Student: The target is the antiterminator LoaP from Lachnospiraceae, or possibly one domain of it: MWYVMQVVSGQENRTVLLIEKMVSKEIVESCFIPMRRLRKKYQGVWHEVREKLFPGYVFMITDHPQSLYEELKGIPALTKILGRWGEYFTPLSETDVQMIKKLKNKTLDSGISEVEISQIAVEEGEQIKILSGPLKNFKGQIRKINLHKRIAEVEMEFMGSKSVVYLGIEMVDKE

The starting binder is a nanobody: EVQLVESGGGVVQPGGSLRLSCVASRITIFGEFSAWYRQTPGNQRDWLATIIGEDLTAYADSVKGRFTVSRDNAKNTVYLQMNSLRPEDTALYYCRDEVYVYWGQGTLVTVSS

In silico complex, binder last:
């Protein structure tokens, strides 16, 4: 079953590493941080970077949520970086779990999970065609394509709230 | 594209030491998470070491006690100190960071008599 825990923003990687070092795999099956790939302009140059998709949240898969919670409370290094909200595991609904799976993230290193840049083309009449990538799974949820910022605004319901999640895009010239 | 640049590789005898360095090619921003990997021909890249911030480290069993990862925030550089090198440490060495997507060229380490 999937859970999310709130941590102090910027402490997500420490949390994952400490859980992986100090909590048995019998208690926690998986612990990860969803990331997105996108292009950003820095000092006049575009480059591809990673950003946290849900800052301040660590995702966990466990069948023993109470045991995991008690283990985490017993780790002094974690108690210093958990925020007031880090005392809760919030169960993810099946809808939340399926939404995360539709992002088609790939697990890389030490619980890093990333959502790739979608490739798009602008066709005749300014129509947008999604050529590849995770946006293909969200077509009816796309609110806006921002070519200037190289992002798509995707409406999602996550943890009972509607929000706009930004996903990276890249325009590919039509040949 | 901005990419990471690895350096400090070379040829060394068994039991020797090398210090590898990692910087970004155009910008000096590193994320909190950085890591070192190595790759031999025909194989996947193997994880070796991770550093988070300046003080939280983790190592693969094959290098634990011999390799030390560190970070110098004043120089925006991540290091891998490799001691007690063995012939099986011969590989192309890469760094990674949470911000930068693409692999660099790597730096070659050869351990032989």
């Amino acid at each position: 079953m999937w859970y999310v825990m709130q941590v102090v923003s910027g402490q997500e990687n420490r949390t994952v590493l400490l859980i992986e070092k100090m909590v048995s795999k019998e208690i926690v099956e998986s612990c990860f941080i969803p990331m997105r790939r996108l292009r950003k302009k820095y000092q006049g140059v575009w480059h591809e970077v990673r950003e946290k998709l849900f800052p301040g949240y660590v995702f966990m898969i466990t069948d023993h949520p109470q045991s995991l919670y008690e283990e985490l409370k017993g780790i002094p290094a974690l108690t210093k970086i958990l925020g007031r909200w880090g005392e809760y595991f919030t169960p993810l609904s099946e809808t939340d779990v399926q939404m995360i799976k539709k992002l088609k993230n790939k697990t890389l290193d030490s619980g890093i999970s990333e959502v790739e840049i979608s490739q798009i083309a602008v066709e005749e009449g300014e129509q947008i065609k999604i050529l590849s990538g995770p946006l293909k799974n969200f077509k009816g949820q796309i609110r806006k394509i921002n070519l200037h910022k190289r992002i798509a605004e995707v409406e999602m319901e996550f943890m009972g709230s509607k929000s706009v999640v930004y996903l990276g895009i890249e325009m590919v010239d039509k040949e | 594209e901005v990419q990471l640049v690895e350096s400090g590789g070379g040829v060394v005898q068994p039991g020797g030491s090398l210090r590898l360095s990692c910087v970004a090619s155009r910008i000096t921003i590193f994320g909190e998470f950085s890591a070192w990997y190595r790759q031999t021909p025909g194989n996947q890249r193997d994880w070796l070491a991770t550093i988070i911030g300046e003080d939280l480290t983790a190592y693969a069993d094959s290098v634990k006690g011999r390799f030390t990862v560190s970070r110098d925030n004043a120089k925006n550089t991540v290091y891998l100190q490799m001691n007690s090198l063995r012939p099986e440490d011969t590989a192309l060495y890469y760094c990674r960071d949470e911000v930068y997507v693409y692999w660099g060229q790597g730096t070659l380490v050869t351990v032989s008599s």

Where do they meet?

Tutor: The target offers a helical patch, including Asn13, Arg14, Leu17, Leu18, Glu20 and Lys21, and a strand surface, including Arg37, Arg39, Tyr42 and His47 through Glu51. The nanobody's CDR2 lies against the first and its CDR3 along the second. Numbering is sequential along each chain, with no antibody scheme. Every structure and outcome here is computed, and none has been measured. The baseline is the best design so far, and each mutant is made from it.

Student: Where does Glu32→Asp land relative to the baseline?

Tutor: Below it, in the predictions. Glu32, in CDR1, only grazes the target's Gly10 and Arg14. Aspartate keeps the charge on a shorter arm, yet the mutant cannot be placed reliably on the target. Such light contacts don't explain the loss.

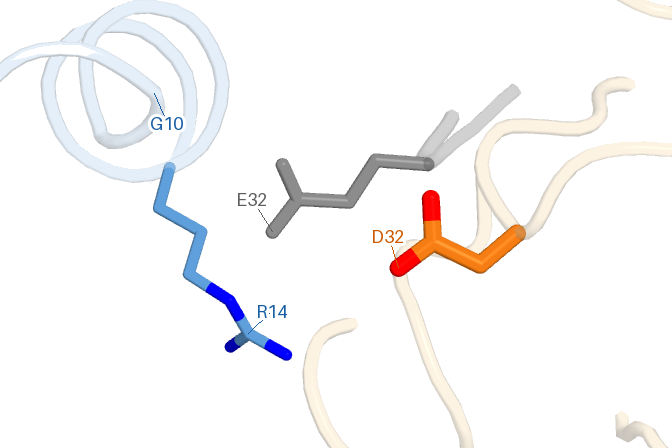
Glu32→Asp near the target's Gly10 and Arg14, with the old side chain gray, the new one orange and target residues blue. In every panel, a dashed line is a polar contact in that particular model; the text counts only contacts that most of the models share.

Student: Which direction does predicted binding move with Ile52→Phe?

Tutor: Sharply downward. Ile52, in CDR2, nestles against the target's Asn13, Arg14 and Leu17. With phenylalanine, no dependable binding arrangement emerges. Both side chains are hydrophobic, so the likely trouble is fitting a broad, rigid ring against the helix.

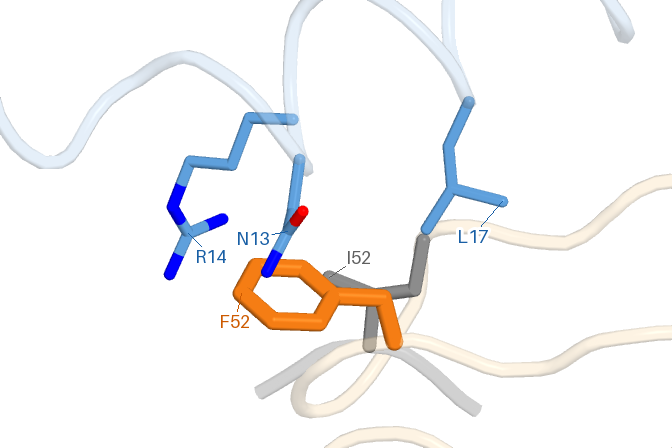
Ile52→Phe beside the target's Asn13, Arg14 and Leu17.

Student: How does Phe33→Glu fare against the baseline?

Tutor: It is predicted to fare far worse. Phe33, in CDR1, rests against the target's Asn13 and Ile112, while the mutant's placement is uncertain. Glutamate gives up the ring and brings a negative charge to a region that includes the target's Glu20 and Asp109, which may repel it.

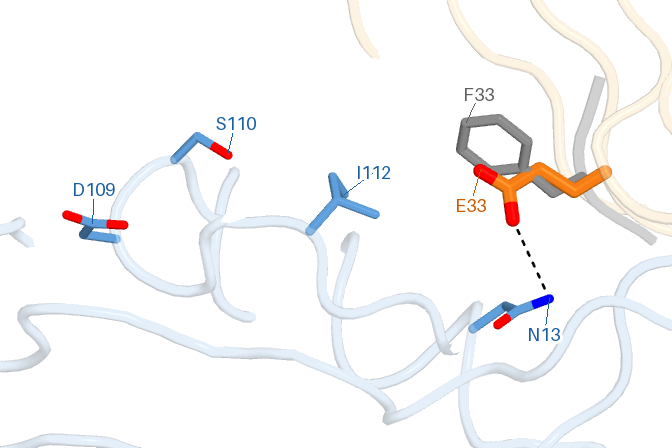
Phe33→Glu with the target's Asn13, Asp109, Ser110 and Ile112.

Student: Would you call Val99→Asn a stronger or weaker binder?

Tutor: Weaker, as modelled. Val99, in CDR3, touches the target's Val49 and pairs backbone to backbone with its Arg50. Asparagine merely brushes that strand, the backbone hydrogen bond goes, and the binder's Val101 also loses Val49. New contacts elsewhere, with the target's Ser110 and Gly111, evidently don't compensate. A small polar group seems a poor partner for Val49.

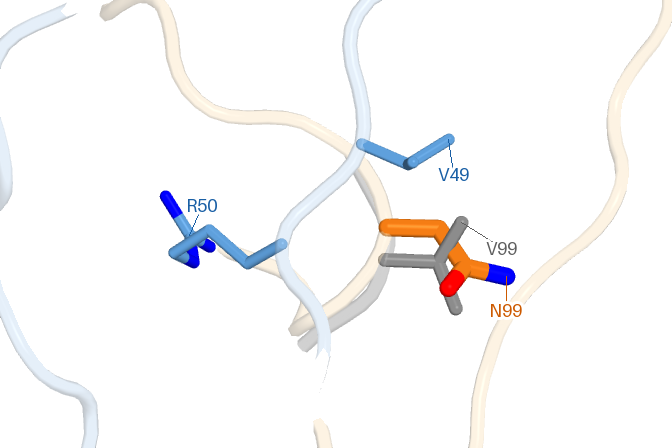
Val99→Asn next to the target's Val49 and Arg50.

Student: Will Ile27→Tyr let the binder engage the target more strongly?

Tutor: No, much less strongly, the predictions say. Ile27, in CDR1, leans on the target's Tyr42. Two aromatic rings can stack well, but this mutant has no trustworthy docked position, perhaps because the larger side chain lacks room.

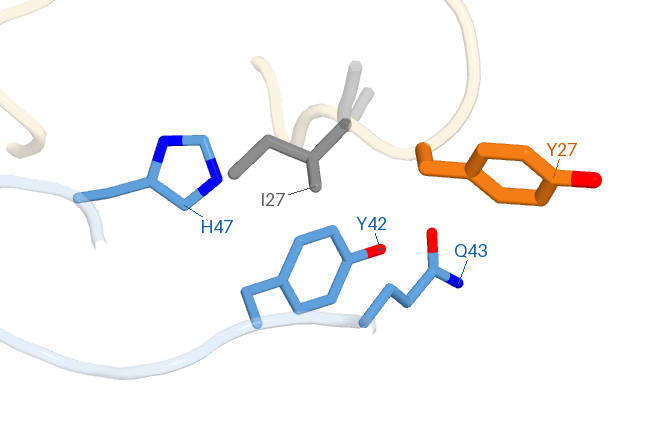
Ile27→Tyr near the target's Tyr42, Gln43 and His47.

Student: Where does Arg96→Lys/Tyr102→Lys land?

Tutor: Far below the baseline in predicted binding. Both positions are in CDR3. Arg96 sits near the target's like-charged Arg50, while Tyr102 lies against its Glu48 and hydrogen-bonds to it. The mutant's orientation is unresolved. It retains the charge at 96, loses the ring at 102 and adds positive charge near an arginine-rich surface. Any of that could hurt, but the swaps can't be judged separately.

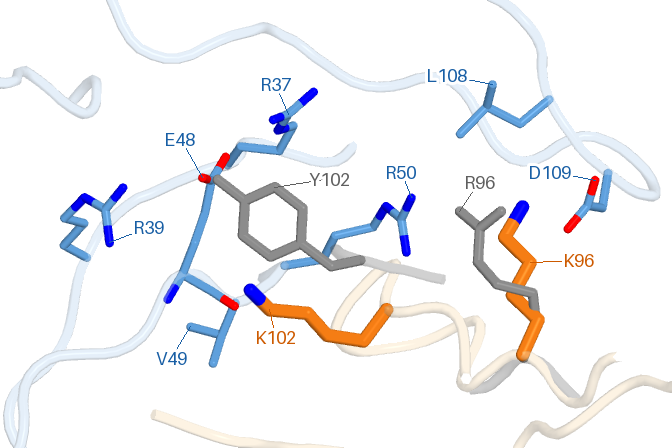
Arg96→Lys/Tyr102→Lys laid onto the earlier design's pose, with the target's Arg37, Arg39, Glu48 and Arg50.

Student: Which way does predicted binding go with Val99→Tyr?

Tutor: Upward. Tyrosine keeps valine's contact with the target's Val49 and the backbone pairing with Arg50, and also reaches the target's Tyr42, touching it and forming a hydrogen bond. That reach plausibly outweighs what the binder loses: Ile27's contact with Tyr42, Tyr37's with Asp109, and Tyr100's backbone bond to Arg50. Unlike asparagine, tyrosine offers a large nonpolar face along with its polar tip. This mutant becomes the baseline.

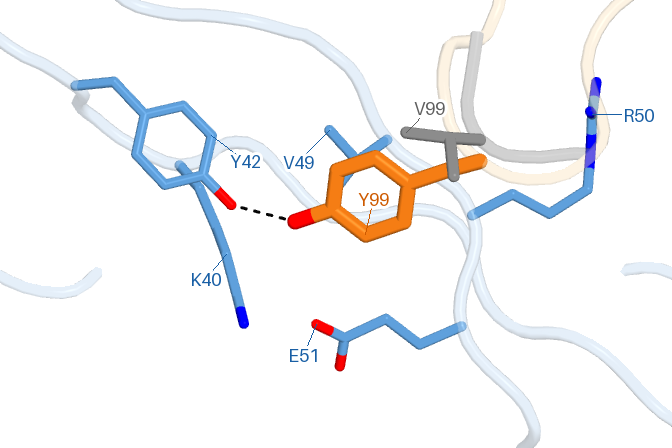
Val99→Tyr among the target's Tyr42, Val49 and Arg50.

Student: How does Tyr100→Glu/Val101→His fare?

Tutor: Far worse, by prediction. In the baseline's CDR3, Tyr100 lies against the target's Tyr42, His47 and Val49. Val101 covers the target's Glu48 through Arg50 and pairs with the Glu48 backbone. No convincing complex emerges for the mutant. Making both positions more polar may undermine the fit along the strand, though neither swap can be singled out.

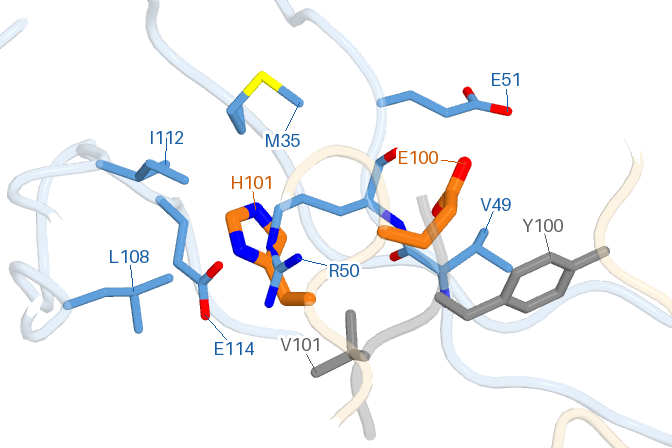
Tyr100→Glu/Val101→His laid onto the earlier design's pose, near the target's Val49, Arg50 and Glu51.

Student: Would Asp55→Tyr give a stronger or weaker binder?

Tutor: A weaker one is expected. Asp55, in CDR2, forms a salt bridge with the target's Arg14. Tyrosine finds no lasting contact, and the neighbouring binder residue Leu56 loses the target's Leu18. The charge pair probably helps hold this loop against the helix.

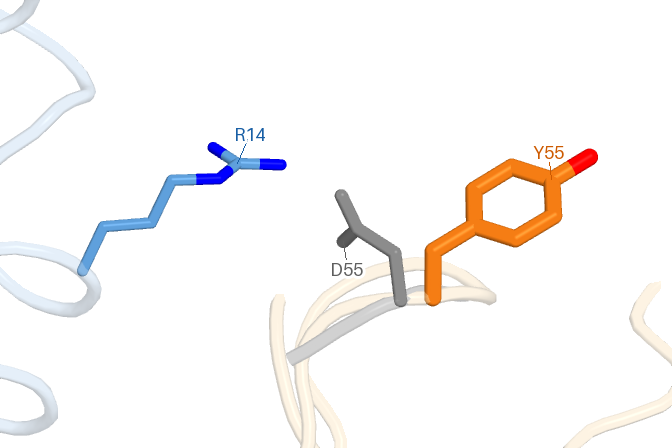
Asp55→Tyr beside the target's Arg14.

Student: Will Ile52→Val/Tyr99→Asn engage the target more strongly?

Tutor: No, much less strongly, as computed. Ile52 meets the target's helix, while Tyr99 holds its Tyr42, Val49 and Arg50. With both changed, the binder's position is uncertain. Asparagine at 99 has already done poorly alone, which makes it a suspect, but this pair can't reveal valine's own effect.

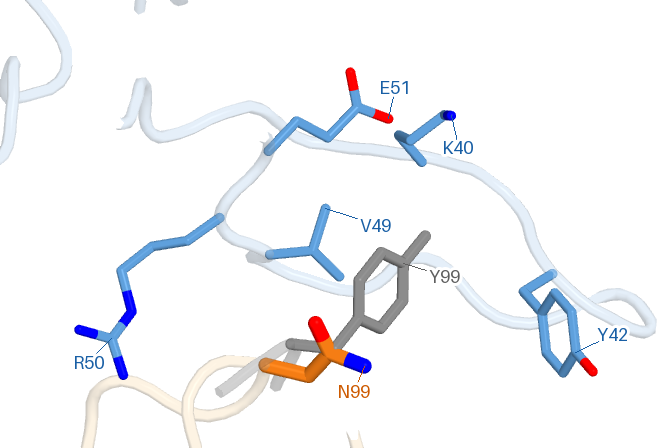
The Tyr99→Asn swap with the target's Tyr42, Val49 and Arg50.

Student: Where does Tyr100→Pro land relative to the baseline?

Tutor: Far below it in the predictions. The ring that meets the target's Tyr42, His47 and Val49 is gone, and no reliable arrangement is found. Proline also restricts the backbone and lacks an amide hydrogen, so it may distort CDR3 between residues 99 and 101, which both pair with the target's strand.

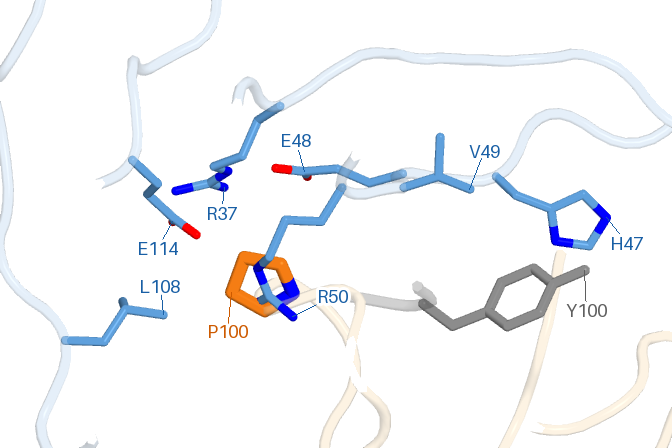
Tyr100→Pro laid onto the earlier design's pose, with the target's His47, Glu48, Val49 and Arg50.

Student: Which direction does predicted binding take with Phe33→Arg/Tyr100→Ile?

Tutor: Upward. In this baseline, Phe33 only skims the target's Asn13. Arginine settles against it and forms a salt bridge with the target's Glu20, which fits glutamate's poor showing at 33. Ile100 gives up tyrosine's contacts and just brushes the target's Arg50. Meanwhile, the binder's Glu1 gains a salt bridge to the target's Arg39 and a hydrogen bond to its Glu48 backbone, despite nearing that residue's negative charge. The binder's Val101 loses its own backbone pairing there.

The Glu20 bridge is an appealing explanation, but neither swap is isolated. Both enter the baseline, so the ring at 100 is dispensable in this setting.

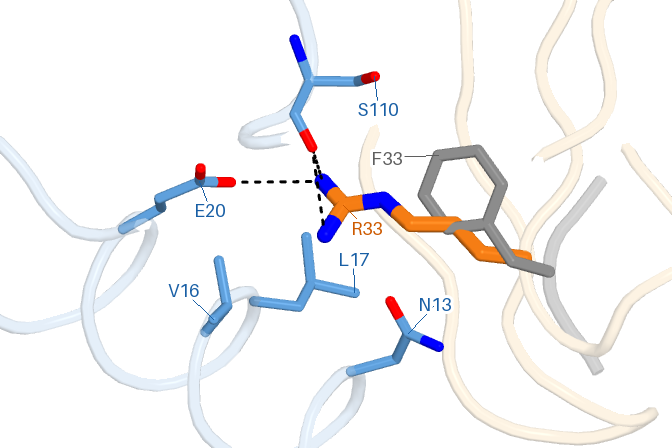
The Phe33→Arg swap with the target's Asn13, Leu17 and Glu20.

Student: How does Ile52→Val fare by itself?

Tutor: It is predicted to fare better, and it is carried forward. Valine touches the same target residues as isoleucine, Asn13, Arg14 and Leu17, so the contacts don't explain the gain. Being one carbon smaller may let it sit more comfortably. This also points toward Asn99 as the problem in the earlier pair, although the baseline has changed since then.

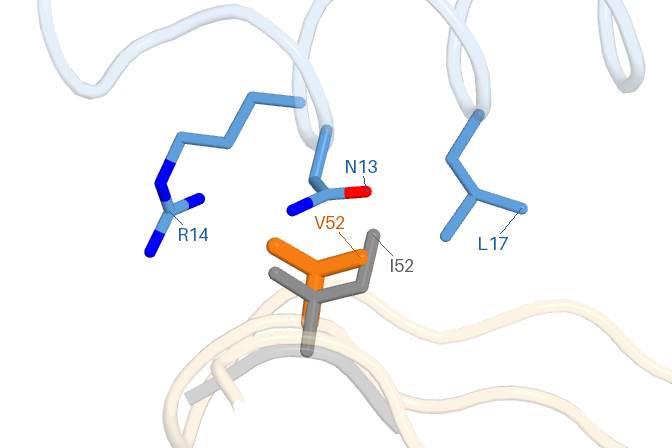
Ile52→Val against the target's Asn13, Arg14 and Leu17.

Student: Would you call Gly53→Asp stronger or weaker?

Tutor: Neither; its predicted binding is comparable, and the baseline keeps glycine. Gly53, in CDR2, has no persistent target contact. Aspartate forms a salt bridge with the target's Arg14, while the binder's Glu32 gains one with the target's Lys52 but approaches its like-charged Glu12. Since the binder's Asp55 already pairs with Arg14, another partner may add little.

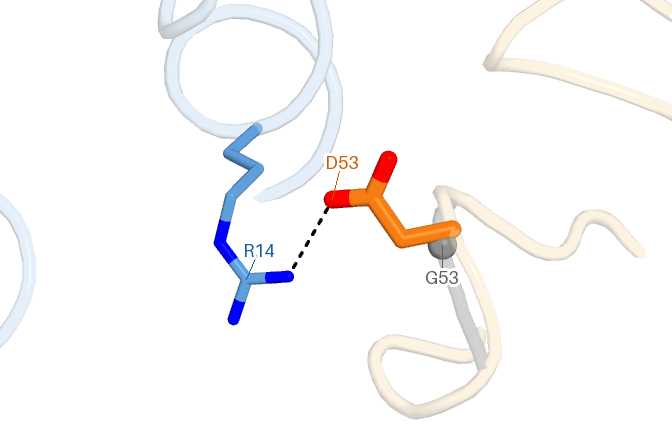
Gly53→Asp near the target's Arg14.

Student: Will Ile27→Val let the binder engage more strongly?

Tutor: No, about as strongly, according to the predictions. Ile27 is back against the target's Tyr42 in this baseline, and valine preserves that contact. Either compact, branched side chain seems sufficient, in contrast to tyrosine. Isoleucine stays.

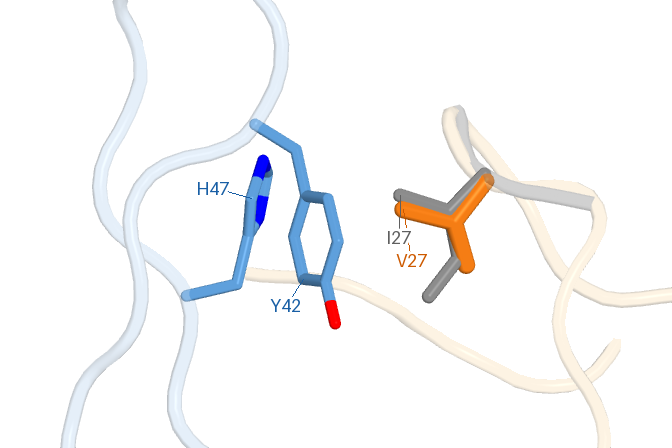
Ile27→Val beside the target's Tyr42 and His47.

Student: Where does Val52→Met land?

Tutor: Far below the baseline, as modelled. Methionine keeps valine's contacts with the target's Asn13 and Arg14 but loses Leu17, as does the binder's Ala58. The longer chain may push CDR2 away from that leucine. Together with phenylalanine and isoleucine, it suggests a tight space that suits a short, branched residue. Valine stays.

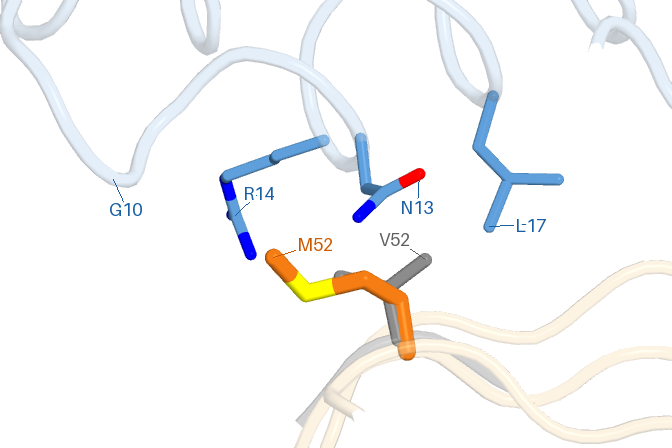
Val52→Met with the target's Asn13, Arg14 and Leu17.

Student: Which direction does predicted binding move with Thr57→Ala?

Tutor: Nowhere; it stays about flat. Thr57, in CDR2, hydrogen-bonds to the target's Lys21 through its backbone, and alanine does the same. The side chain apparently matters little to that bond. The baseline keeps threonine.

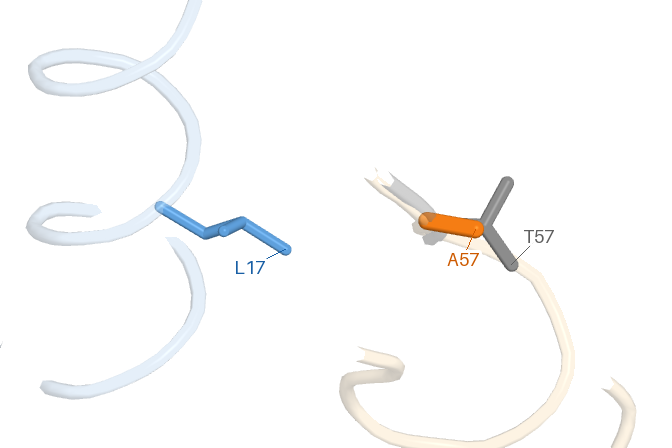
Thr57→Ala near the target's Leu17.

Student: Which design is best overall?

Tutor: The one carrying Phe33→Arg/Ile52→Val/Val99→Tyr/Tyr100→Ile. Its interface is modelled with confidence, and its predicted binding is far better than the start's.

Its sequence is: EVQLVESGGGVVQPGGSLRLSCVASRITIFGERSAWYRQTPGNQRDWLATIVGEDLTAYADSVKGRFTVSRDNAKNTVYLQMNSLRPEDTALYYCRDEYIVYWGQGTLVTVSS

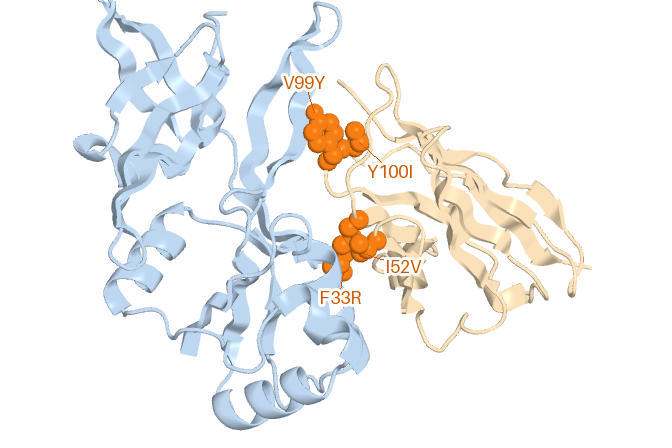
The whole final complex, with the target pale blue, the binder pale orange and the side chains that differ from the start as orange spheres.

Student: What does this target want from a binder?

Tutor: At the target's helix, the predictions favor a short, branched hydrophobic residue at binder position 52, with valine the best tried, and aspartate at 55 to pair with Arg14. The binder's Leu56 and Ala58 help cover the target's Leu17. Arginine at 33 complements the target's Glu20, though its benefit is seen only together with Ile100.

Along the target's strands, they favor tyrosine at 99, lying against Val49 with its backbone paired to Arg50. Its bond to Tyr42 is absent from the final model, so that may be optional. The binder's Val101 and Tyr102 cover the stretch around the target's Glu48 and look worth keeping, though each is changed only within a pair. Isoleucine or valine at 27 suits the target's Tyr42.

The predictions disfavor long or bulky side chains at 52, tyrosine at 27 or 55, aspartate at 32, glutamate at 33, asparagine at 99 and proline at 100. Overall, they favor a snug fit on the helix, complementary charges around it and an undisturbed CDR3 backbone along the strand.